The target is a helix-turn-helix transcriptional regulator from an unclassified Streptomyces.

Target sequence: MPRTFSGPALRTARRSAGLTVPELAAAVGRSQWTIYRTEQGRVPVPVDLADALAEAVNVQLEALLYADPLAVVA

Starting minibinder sequence: GLSEEEATLLLSSEFDKEAQRIYKRLGLPSKDISKMSEDELKALMKEAKKAFNKLKKKYGNLISDDVFARVYKSIKEAPKYQ

Backbone model:
């Protein structure tokens, strides 16, 4: 459950969606500072923001999380 | 007291509100801060420092100086995102 939000994955997804940082910021109601800091891993990402980011960049939330290293164990 | 994570989230959320006021006051639409001229960025960061100092006065009893310093550093560095 407590998988870590991946700032780099967000940046990749945002760019793939064709969104600028200001456009993503407006879409989720936050400042550009928050978007840049999130992509840089400088701010925690609560679930509400993570859900809004995933929706805005058109991916499943799981795509914005680091892989769970324990998920490969059967 | 707030945990470090809770304090960082509170300060970040409150700064987002201040940032919206700064953009309106400076007449800057949602221009990408990475594309601002040197003069525009200097004016933006002067206002950002004022806003941060207001938050420090408001939340100084609730949020540690270490969290304030760390968050402000990340705010100063964010416009140089590559």
């Amino acid at each position: 459950m407590p998988r870590t939000f991946s700032g780099p994955a967000l940046r990749t997804a945002r760019r793939s969606a064709g969104l600028t940082v200001p456009e993503l910021a407006a879409a989720v109601g936050r400042s550009q500072w928050t978007i840049y800091r999130t992509e840089q891993g400088r701010v925690p990402v609560p679930v509400d923001l993570a859900d809004a980011l995933a929706e805005a960049v058109n991916v499943q939330l799981e795509a914005l999380l680091y892989a769970d290293p324990l998920a490969v164990v059967a | 007291g707030l945990s470090e994570e809770e304090a960082t989230l509170l300060l970040s959320s409150e700064f987002d509100k201040e940032a919206q006021r700064i953009y309106k006051r400076l007449g800057l639409p949602s221009k990408d801060i990475s594309k601002m001229s040197e003069d525009e960025l200097k004016a933006l960061m002067k206002e950002a420092k004022k806003a941060f100092n207001k938050l420090k006065k408001k939340y100084g009893n609730l949020i540690s100086d270490d969290v304030f310093a760390r968050v402000y550093k990340s705010i100063k560095e964010a416009p140089k995102y590559q």

All structures and substitution effects described here are computational predictions, not measurements.

## Round 1

E5L with L44W is predicted to be strongly deleterious. In the starting binder, Glu5 rests against target Pro44, and Leu44 against target Trp33. The variant cannot be placed reliably on the target, so its contacts offer no explanation. The starting design remains the current lead.

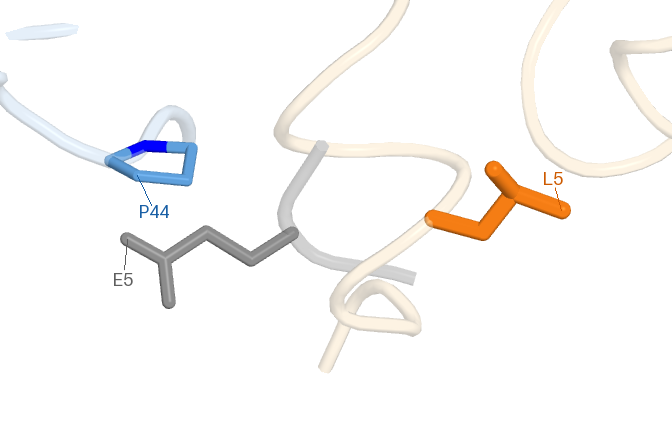
E5L near target Pro44, with the variant overlaid on the earlier pose (old side chain gray, new orange, target blue). Only one of the repeated predictions is pictured each time, with dashes for its possible hydrogen bonds; some don't hold up in repeat predictions, and the text doesn't count them.

## Round 2

Predicted affinity rises with F15M and P29S. Binder Met15 keeps the contact phenylalanine made with target Trp33. Ser29, replacing an unengaged loop proline, forms a backbone hydrogen bond to target Gln32, as does neighboring Leu28, while binder Ile33 loses its own. Binder Gln20 gains contact with target Arg30 and Ser31, although Asp16 loses its salt bridge to that arginine. Removing proline may let the loop settle around Gln32, but neither substitution is tested alone. Both are carried forward.

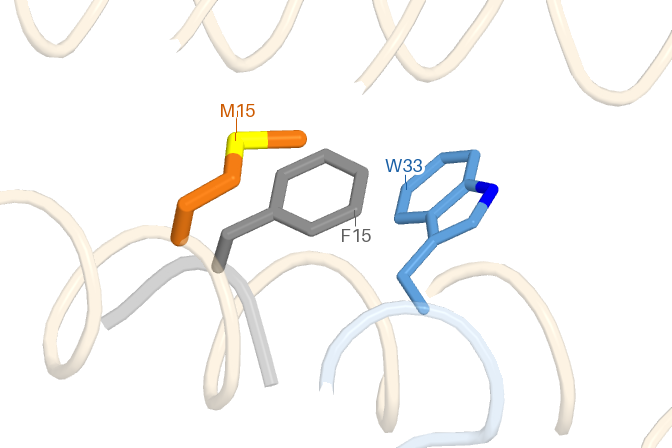
F15M beside target Trp33.

## Round 3

S12L, Y23E, D32S and S74T together are expected to enhance affinity. Binder Leu12 trades serine's hydrogen bond to target Arg37 for packing against Arg37 and Trp33. Where binder Tyr23 simply lay against target Gln32, Glu23 hydrogen-bonds to the backbone of Gln32 and Trp33. These residues begin a helix, where exposed amide groups plausibly welcome a carboxylate. Binder Ser32 preserves contact with target Pro22, and Thr74 loses serine's hydrogen bond to target Arg37. All four enter the current lead.

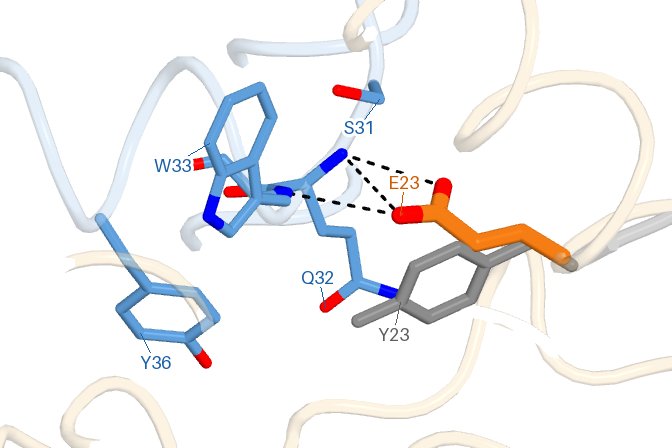
Y23E with target Ser31, Gln32, Trp33 and Tyr36.

## Round 4

Combining A19N, L28E and Y81S is predicted to weaken binding greatly. Binder Asn19 still meets target Trp33, but a polar amide may suit the ring less well than alanine's methyl group. Binder Glu28 loses the backbone hydrogen bond to target Gln32, and Ser81 gives up tyrosine's contact with target Gln40. None is retained.

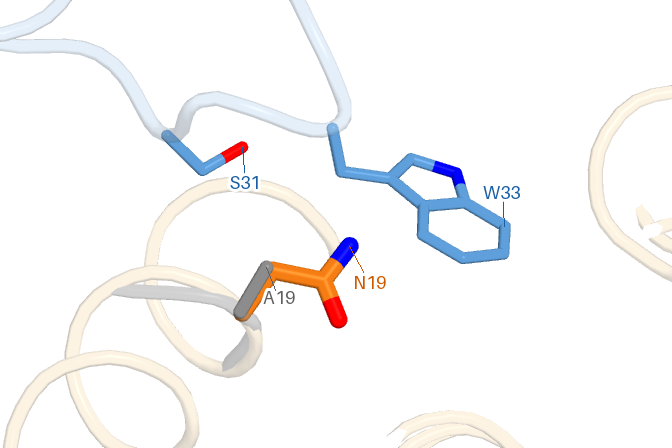
A19N beside target Ser31 and Trp33.

## Round 5

With L9A, E23Q, T74I and I75M, predicted affinity falls sharply. Binder Ala9 no longer reaches target Pro44 and Pro46, and Gln23 loses both of glutamate's bonds to the target backbone. Binder Ile74 engages target Arg37 and Val43, but Met75 only grazes target Trp33, against which isoleucine rested. The losses apparently outweigh the gains, and the current lead stands.

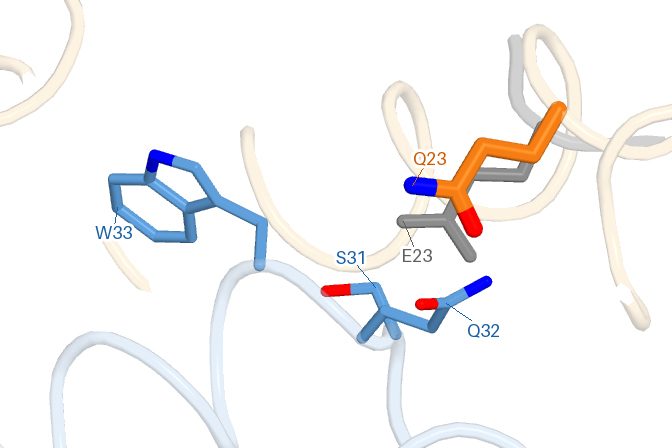
E23Q with target Ser31, Gln32 and Trp33.

## Round 6

D16S, K31E and T74V are predicted to destabilize the complex severely, and no reliable binding mode emerges. In the current lead, Asp16 hydrogen-bonds to target Ser31 and Thr34, Lys31 makes a backbone hydrogen bond to target Gln32, and Thr74 has only marginal contact. Serine may be too short to sustain the aspartate's network, although its effect is not isolated. The set is discarded.

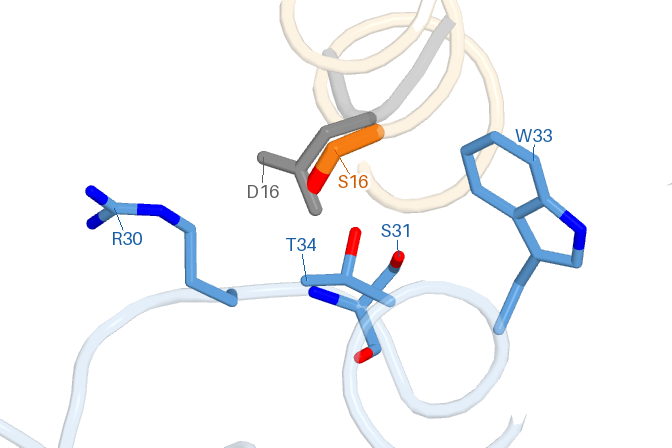
D16S overlaid on the earlier pose, with target Arg30, Ser31, Trp33 and Thr34.

## Round 7

A large drop in predicted affinity follows K31L, S32L and V71P. Binder Leu31 loses the backbone hydrogen bond to target Gln32, while Leu32 adds target Thr20 to the existing Pro22 contact. Binder Pro71 touches target Trp33 as valine did, but proline lacks an amide hydrogen and may disturb the binder's third helix. The current lead is unchanged.

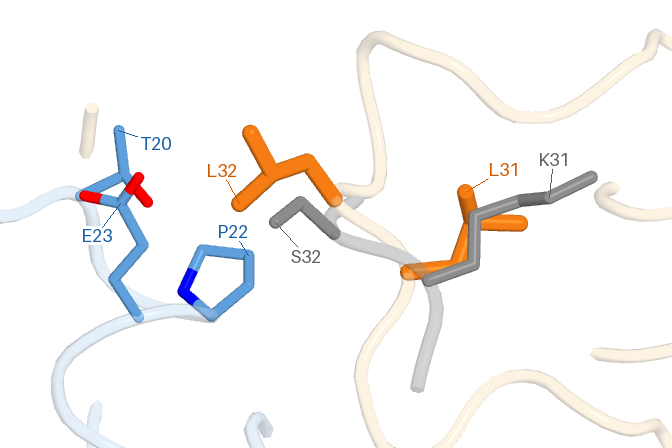
S32L and K31L near target Thr20, Pro22 and Glu23, with the old binder overlaid on the new pose.

## Round 8

Q20K, E77D and A78M are jointly predicted to strengthen binding. Binder Lys20 preserves glutamine's contacts with target Gly29, Arg30 and Ser31. The other two positions previously only skimmed the target: Asp77 now forms a salt bridge with target Arg42, and Met78 lies against target Trp33 and Tyr36. Nearby, binder Thr74 gains hydrogen bonds to target Trp33 and Gln40, and binder Arg70 reaches target Val43. Charge pairing and a flexible nonpolar chain against two rings probably seat the third helix better. This variant becomes the current lead.

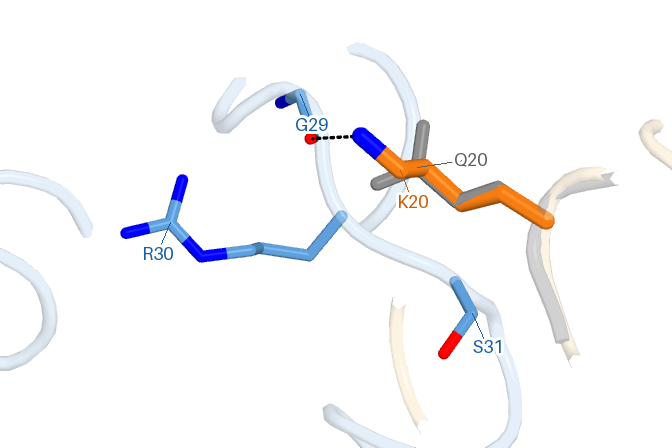
Q20K with target Gly29, Arg30 and Ser31.

## Round 9

L12H, D16N and E23Q are expected to reduce affinity markedly. Binder His12 keeps leucine's contacts and adds a hydrogen bond to target Arg37, and Asn16 retains aspartate's network. Binder Gln23 loses the bond to the target Trp33 backbone, and some packing elsewhere disappears. These modest changes explain the result only partly; neutralizing two carboxylates near the start of a target helix may also matter. None is kept.

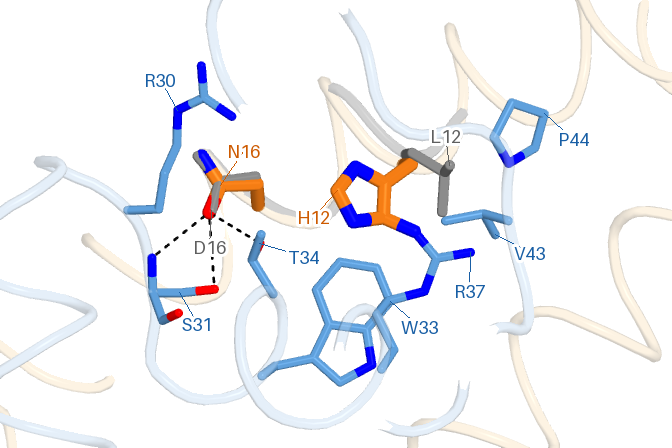
D16N and L12H with target Arg30, Ser31, Trp33, Thr34 and Arg37.

## Round 10

The combination of E23R, K46D, I75F and M78D is predicted to be highly deleterious. No dependable pose results, leaving only the former contacts as a guide. Binder Arg23 reverses the charge facing the target helix's amides, and Asp78 puts a charge where methionine met target Trp33 and Tyr36. Binder Phe75 adds bulk near that tryptophan, whereas Lys46 had no consistent target partner. The current lead stays.

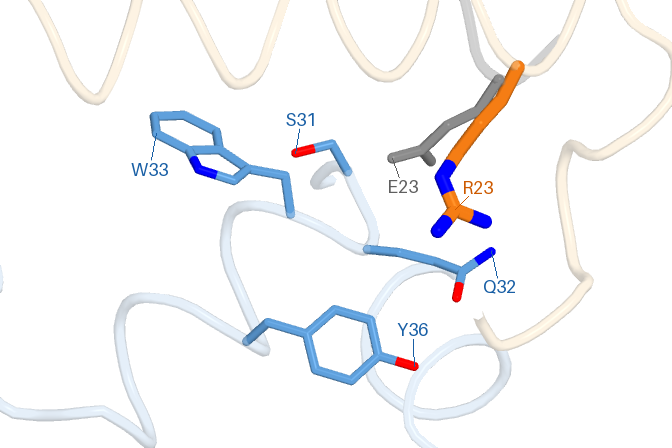
E23R overlaid on the earlier pose, with target Ser31, Gln32, Trp33 and Tyr36.

## Round 11

Predicted affinity falls steeply with E5L, E23D, K73N and D77L. Binder Asp23 hydrogen-bonds to target Trp33 but lacks glutamate's backbone bonds, perhaps because it is shorter. Binder Asn73 removes a like charge near target Arg42, yet Leu77 forfeits the salt bridge to it. Closer contact between binder Leu5 and target Pro44 does not rescue the set, which is dropped.

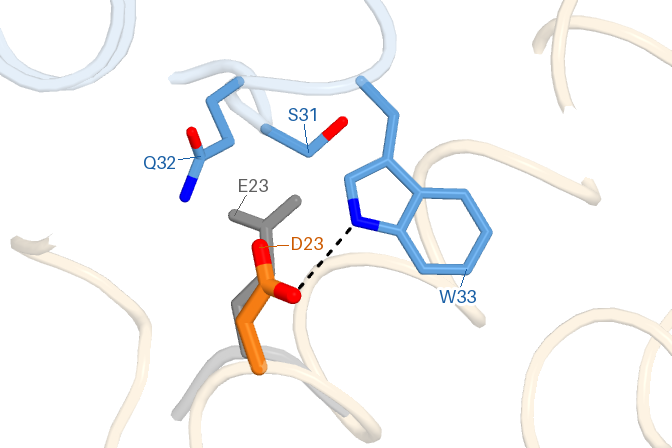
E23D with target Ser31, Gln32 and Trp33.

## Round 12

E23D paired with T74V is predicted to weaken binding substantially. Binder Asp23 only brushes target Ser31 and Gln32, again without the backbone bonds. Binder Val74 stays against target Arg37 but loses threonine's hydrogen bonds to target Trp33 and Gln40. Because charge is conserved, the result suggests a need for glutamate's reach, threonine's hydroxyl, or both. Neither substitution is adopted.

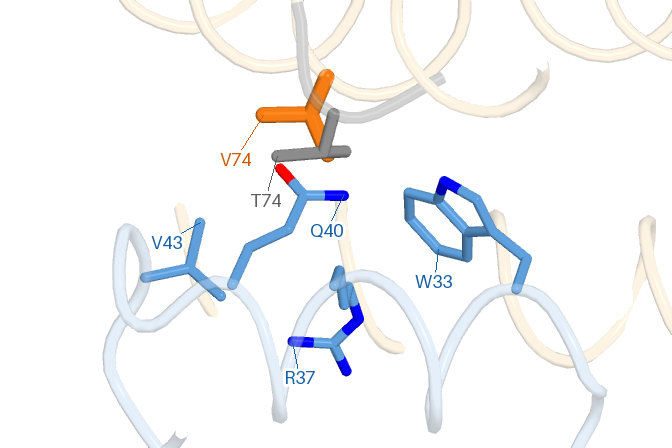
T74V with target Trp33, Arg37, Gln40 and Val43.

## Round 13

D16Y and I75M are predicted to destabilize the complex greatly, and the variant's placement is uncertain. A bulky tyrosine probably cannot reproduce the close hydrogen bonds of binder Asp16 with target Ser31 and Thr34. Replacing binder Ile75, which flanks target Trp33, may contribute too. The current lead is retained.

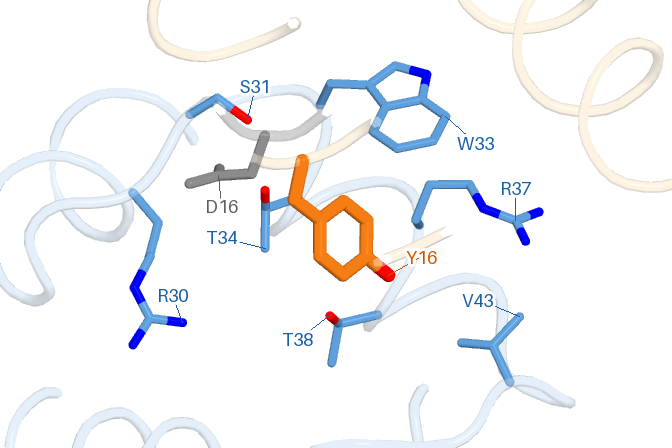
D16Y amid target Arg30, Ser31, Trp33, Thr34 and Arg37.

## Round 14

Together, M15I, K20Y, K73D and M78Y are expected to reduce affinity sharply. Binder Ile15 loses contact with target Trp33, and Tyr20 lacks lysine's hydrogen bond to the target Gly29 backbone. Binder Asp73 leaves target Arg42 instead of pairing with it. Although binder Tyr78 maintains methionine's aromatic contacts, Leu12 also parts from the target tryptophan and Asp16 loses some of its network, suggesting a poorer fit of the first helix. The variant is set aside.

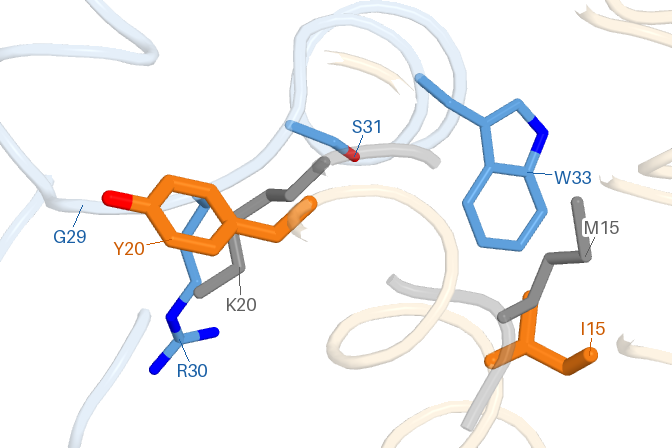
K20Y and M15I with target Gly29, Arg30, Ser31 and Trp33.

## Round 15

For K20F, S29N, K31S and I33E, the predicted effect is strongly deleterious. Every position loses a hydrogen bond involving backbone: binder Phe20 to target Gly29, binder Asn29 and Ser31 to target Gln32, and binder Glu33 to target Tyr36. Binder Asp16 gains a salt bridge with target Arg37 but releases target Ser31. The binder loop appears to lose its hold, and the current lead stands.

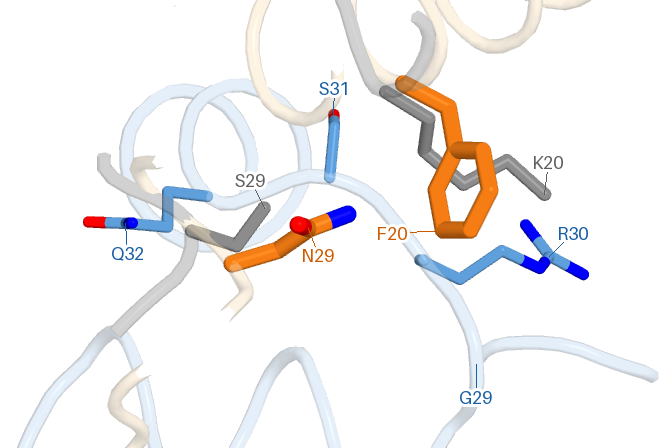
K20F and S29N with target Gly29, Arg30, Ser31 and Gln32.

## Round 16

L12V, K20F, E23K and K73R bring a large fall in predicted affinity, with no trustworthy pose. Binder Val12 may be too short for leucine's contacts with target Trp33, Arg37 and Val43. Binder Phe20 has no side-chain donor for target Gly29, Lys23 cannot accept glutamate's hydrogen bonds, and Arg73 keeps a positive charge at the position facing target Arg42. None is carried forward.

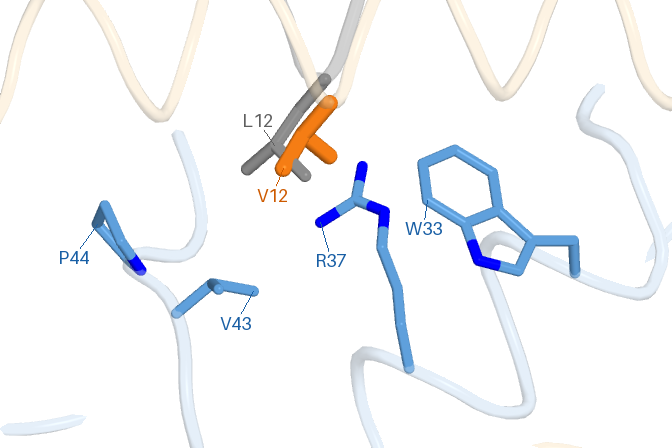
L12V overlaid on the earlier pose, with target Trp33, Arg37, Val43 and Pro44.

## Round 17

M15F, E23F, K73E and T74S are predicted to weaken binding. Binder Phe15 meets target Trp33 as methionine did, while Phe23 leans on target Gln32 without glutamate's hydrogen bonds. Binder Glu73 finds no partner in target Arg42, and Ser74 touches target Arg37 but loses threonine's hydrogen bonds, so a hydroxyl alone seems insufficient. The missing bonds plausibly account for the decline, and the current lead is kept.

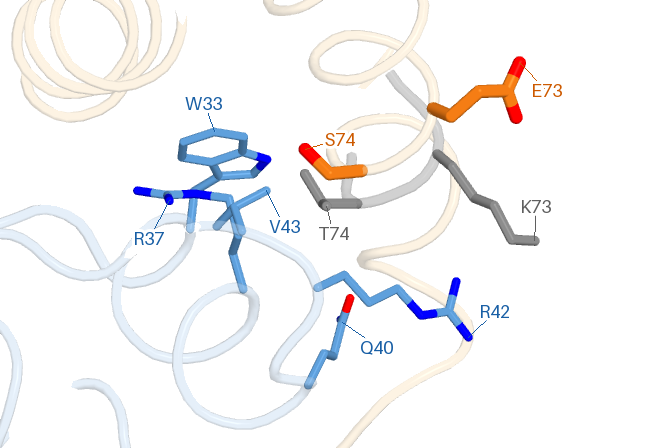
T74S and K73E with target Trp33, Arg37, Gln40, Arg42 and Val43.

## Round 18

L9H with M36E is predicted to destabilize the complex markedly. Binder His9 still contacts target Pro44 and Pro46, though it may suit these nonpolar rings less well than leucine. Binder Glu36 loses only a glancing contact with target Gln32, but nearby Ser29 and Ile33 lose their backbone hydrogen bonds to the target, suggesting a disturbed loop. Neither substitution is retained.

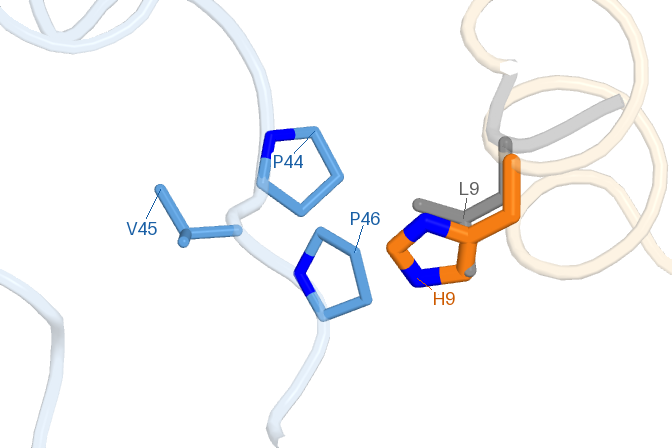
L9H beside target Pro44, Val45 and Pro46.

## Final design and target preferences

The best design is the round 8 variant, which is predicted to bind far more strongly than the start. It carries S12L, F15M, Q20K, Y23E, P29S, D32S, S74T, E77D and A78M.

Final sequence: GLSEEEATLLLLSEMDKEAKRIEKRLGLSSKSISKMSEDELKALMKEAKKAFNKLKKKYGNLISDDVFARVYKTIKDMPKYQ

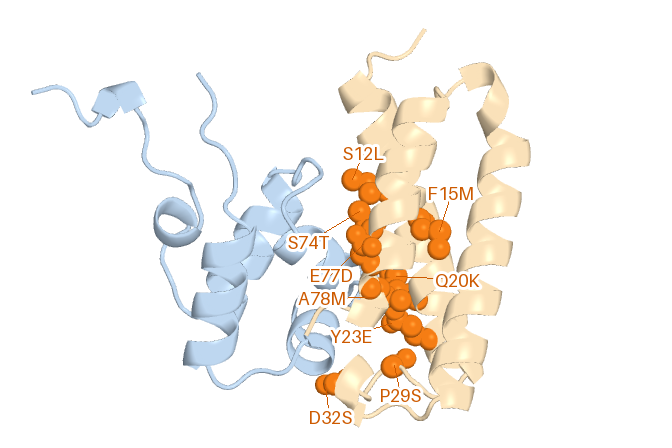
The final complex, with the target pale blue, the binder pale orange and side chains that differ from the start as orange spheres.

Because substitutions always come in groups, preferences at single positions are inferences. The predictions favor nonpolar side chains around target Trp33, supplied by binder Leu12, Met15, Ala19, Val71, Ile75 and Met78, along with Leu9 against target Pro44 and Pro46. They also favor two binder carboxylates at the start of the tryptophan's helix: Asp16 for target Ser31 and Thr34, and Glu23 for the backbone of target Gln32 and Trp33.

Around this core, the favored binder offers a hydrogen-bond donor at position 20 to target Gly29, Thr74 to target Trp33 and Gln40, and Asp77 to target Arg42. Its loop at positions 28 to 33 makes backbone hydrogen bonds to target Gln32 and Tyr36.

The predictions argue against replacing binder Asp16 or Glu23, even conservatively, and against polar residues at the nonpolar contacts, aromatic residues at position 20, proline within the third helix, and changes that pull the loop away from target Gln32.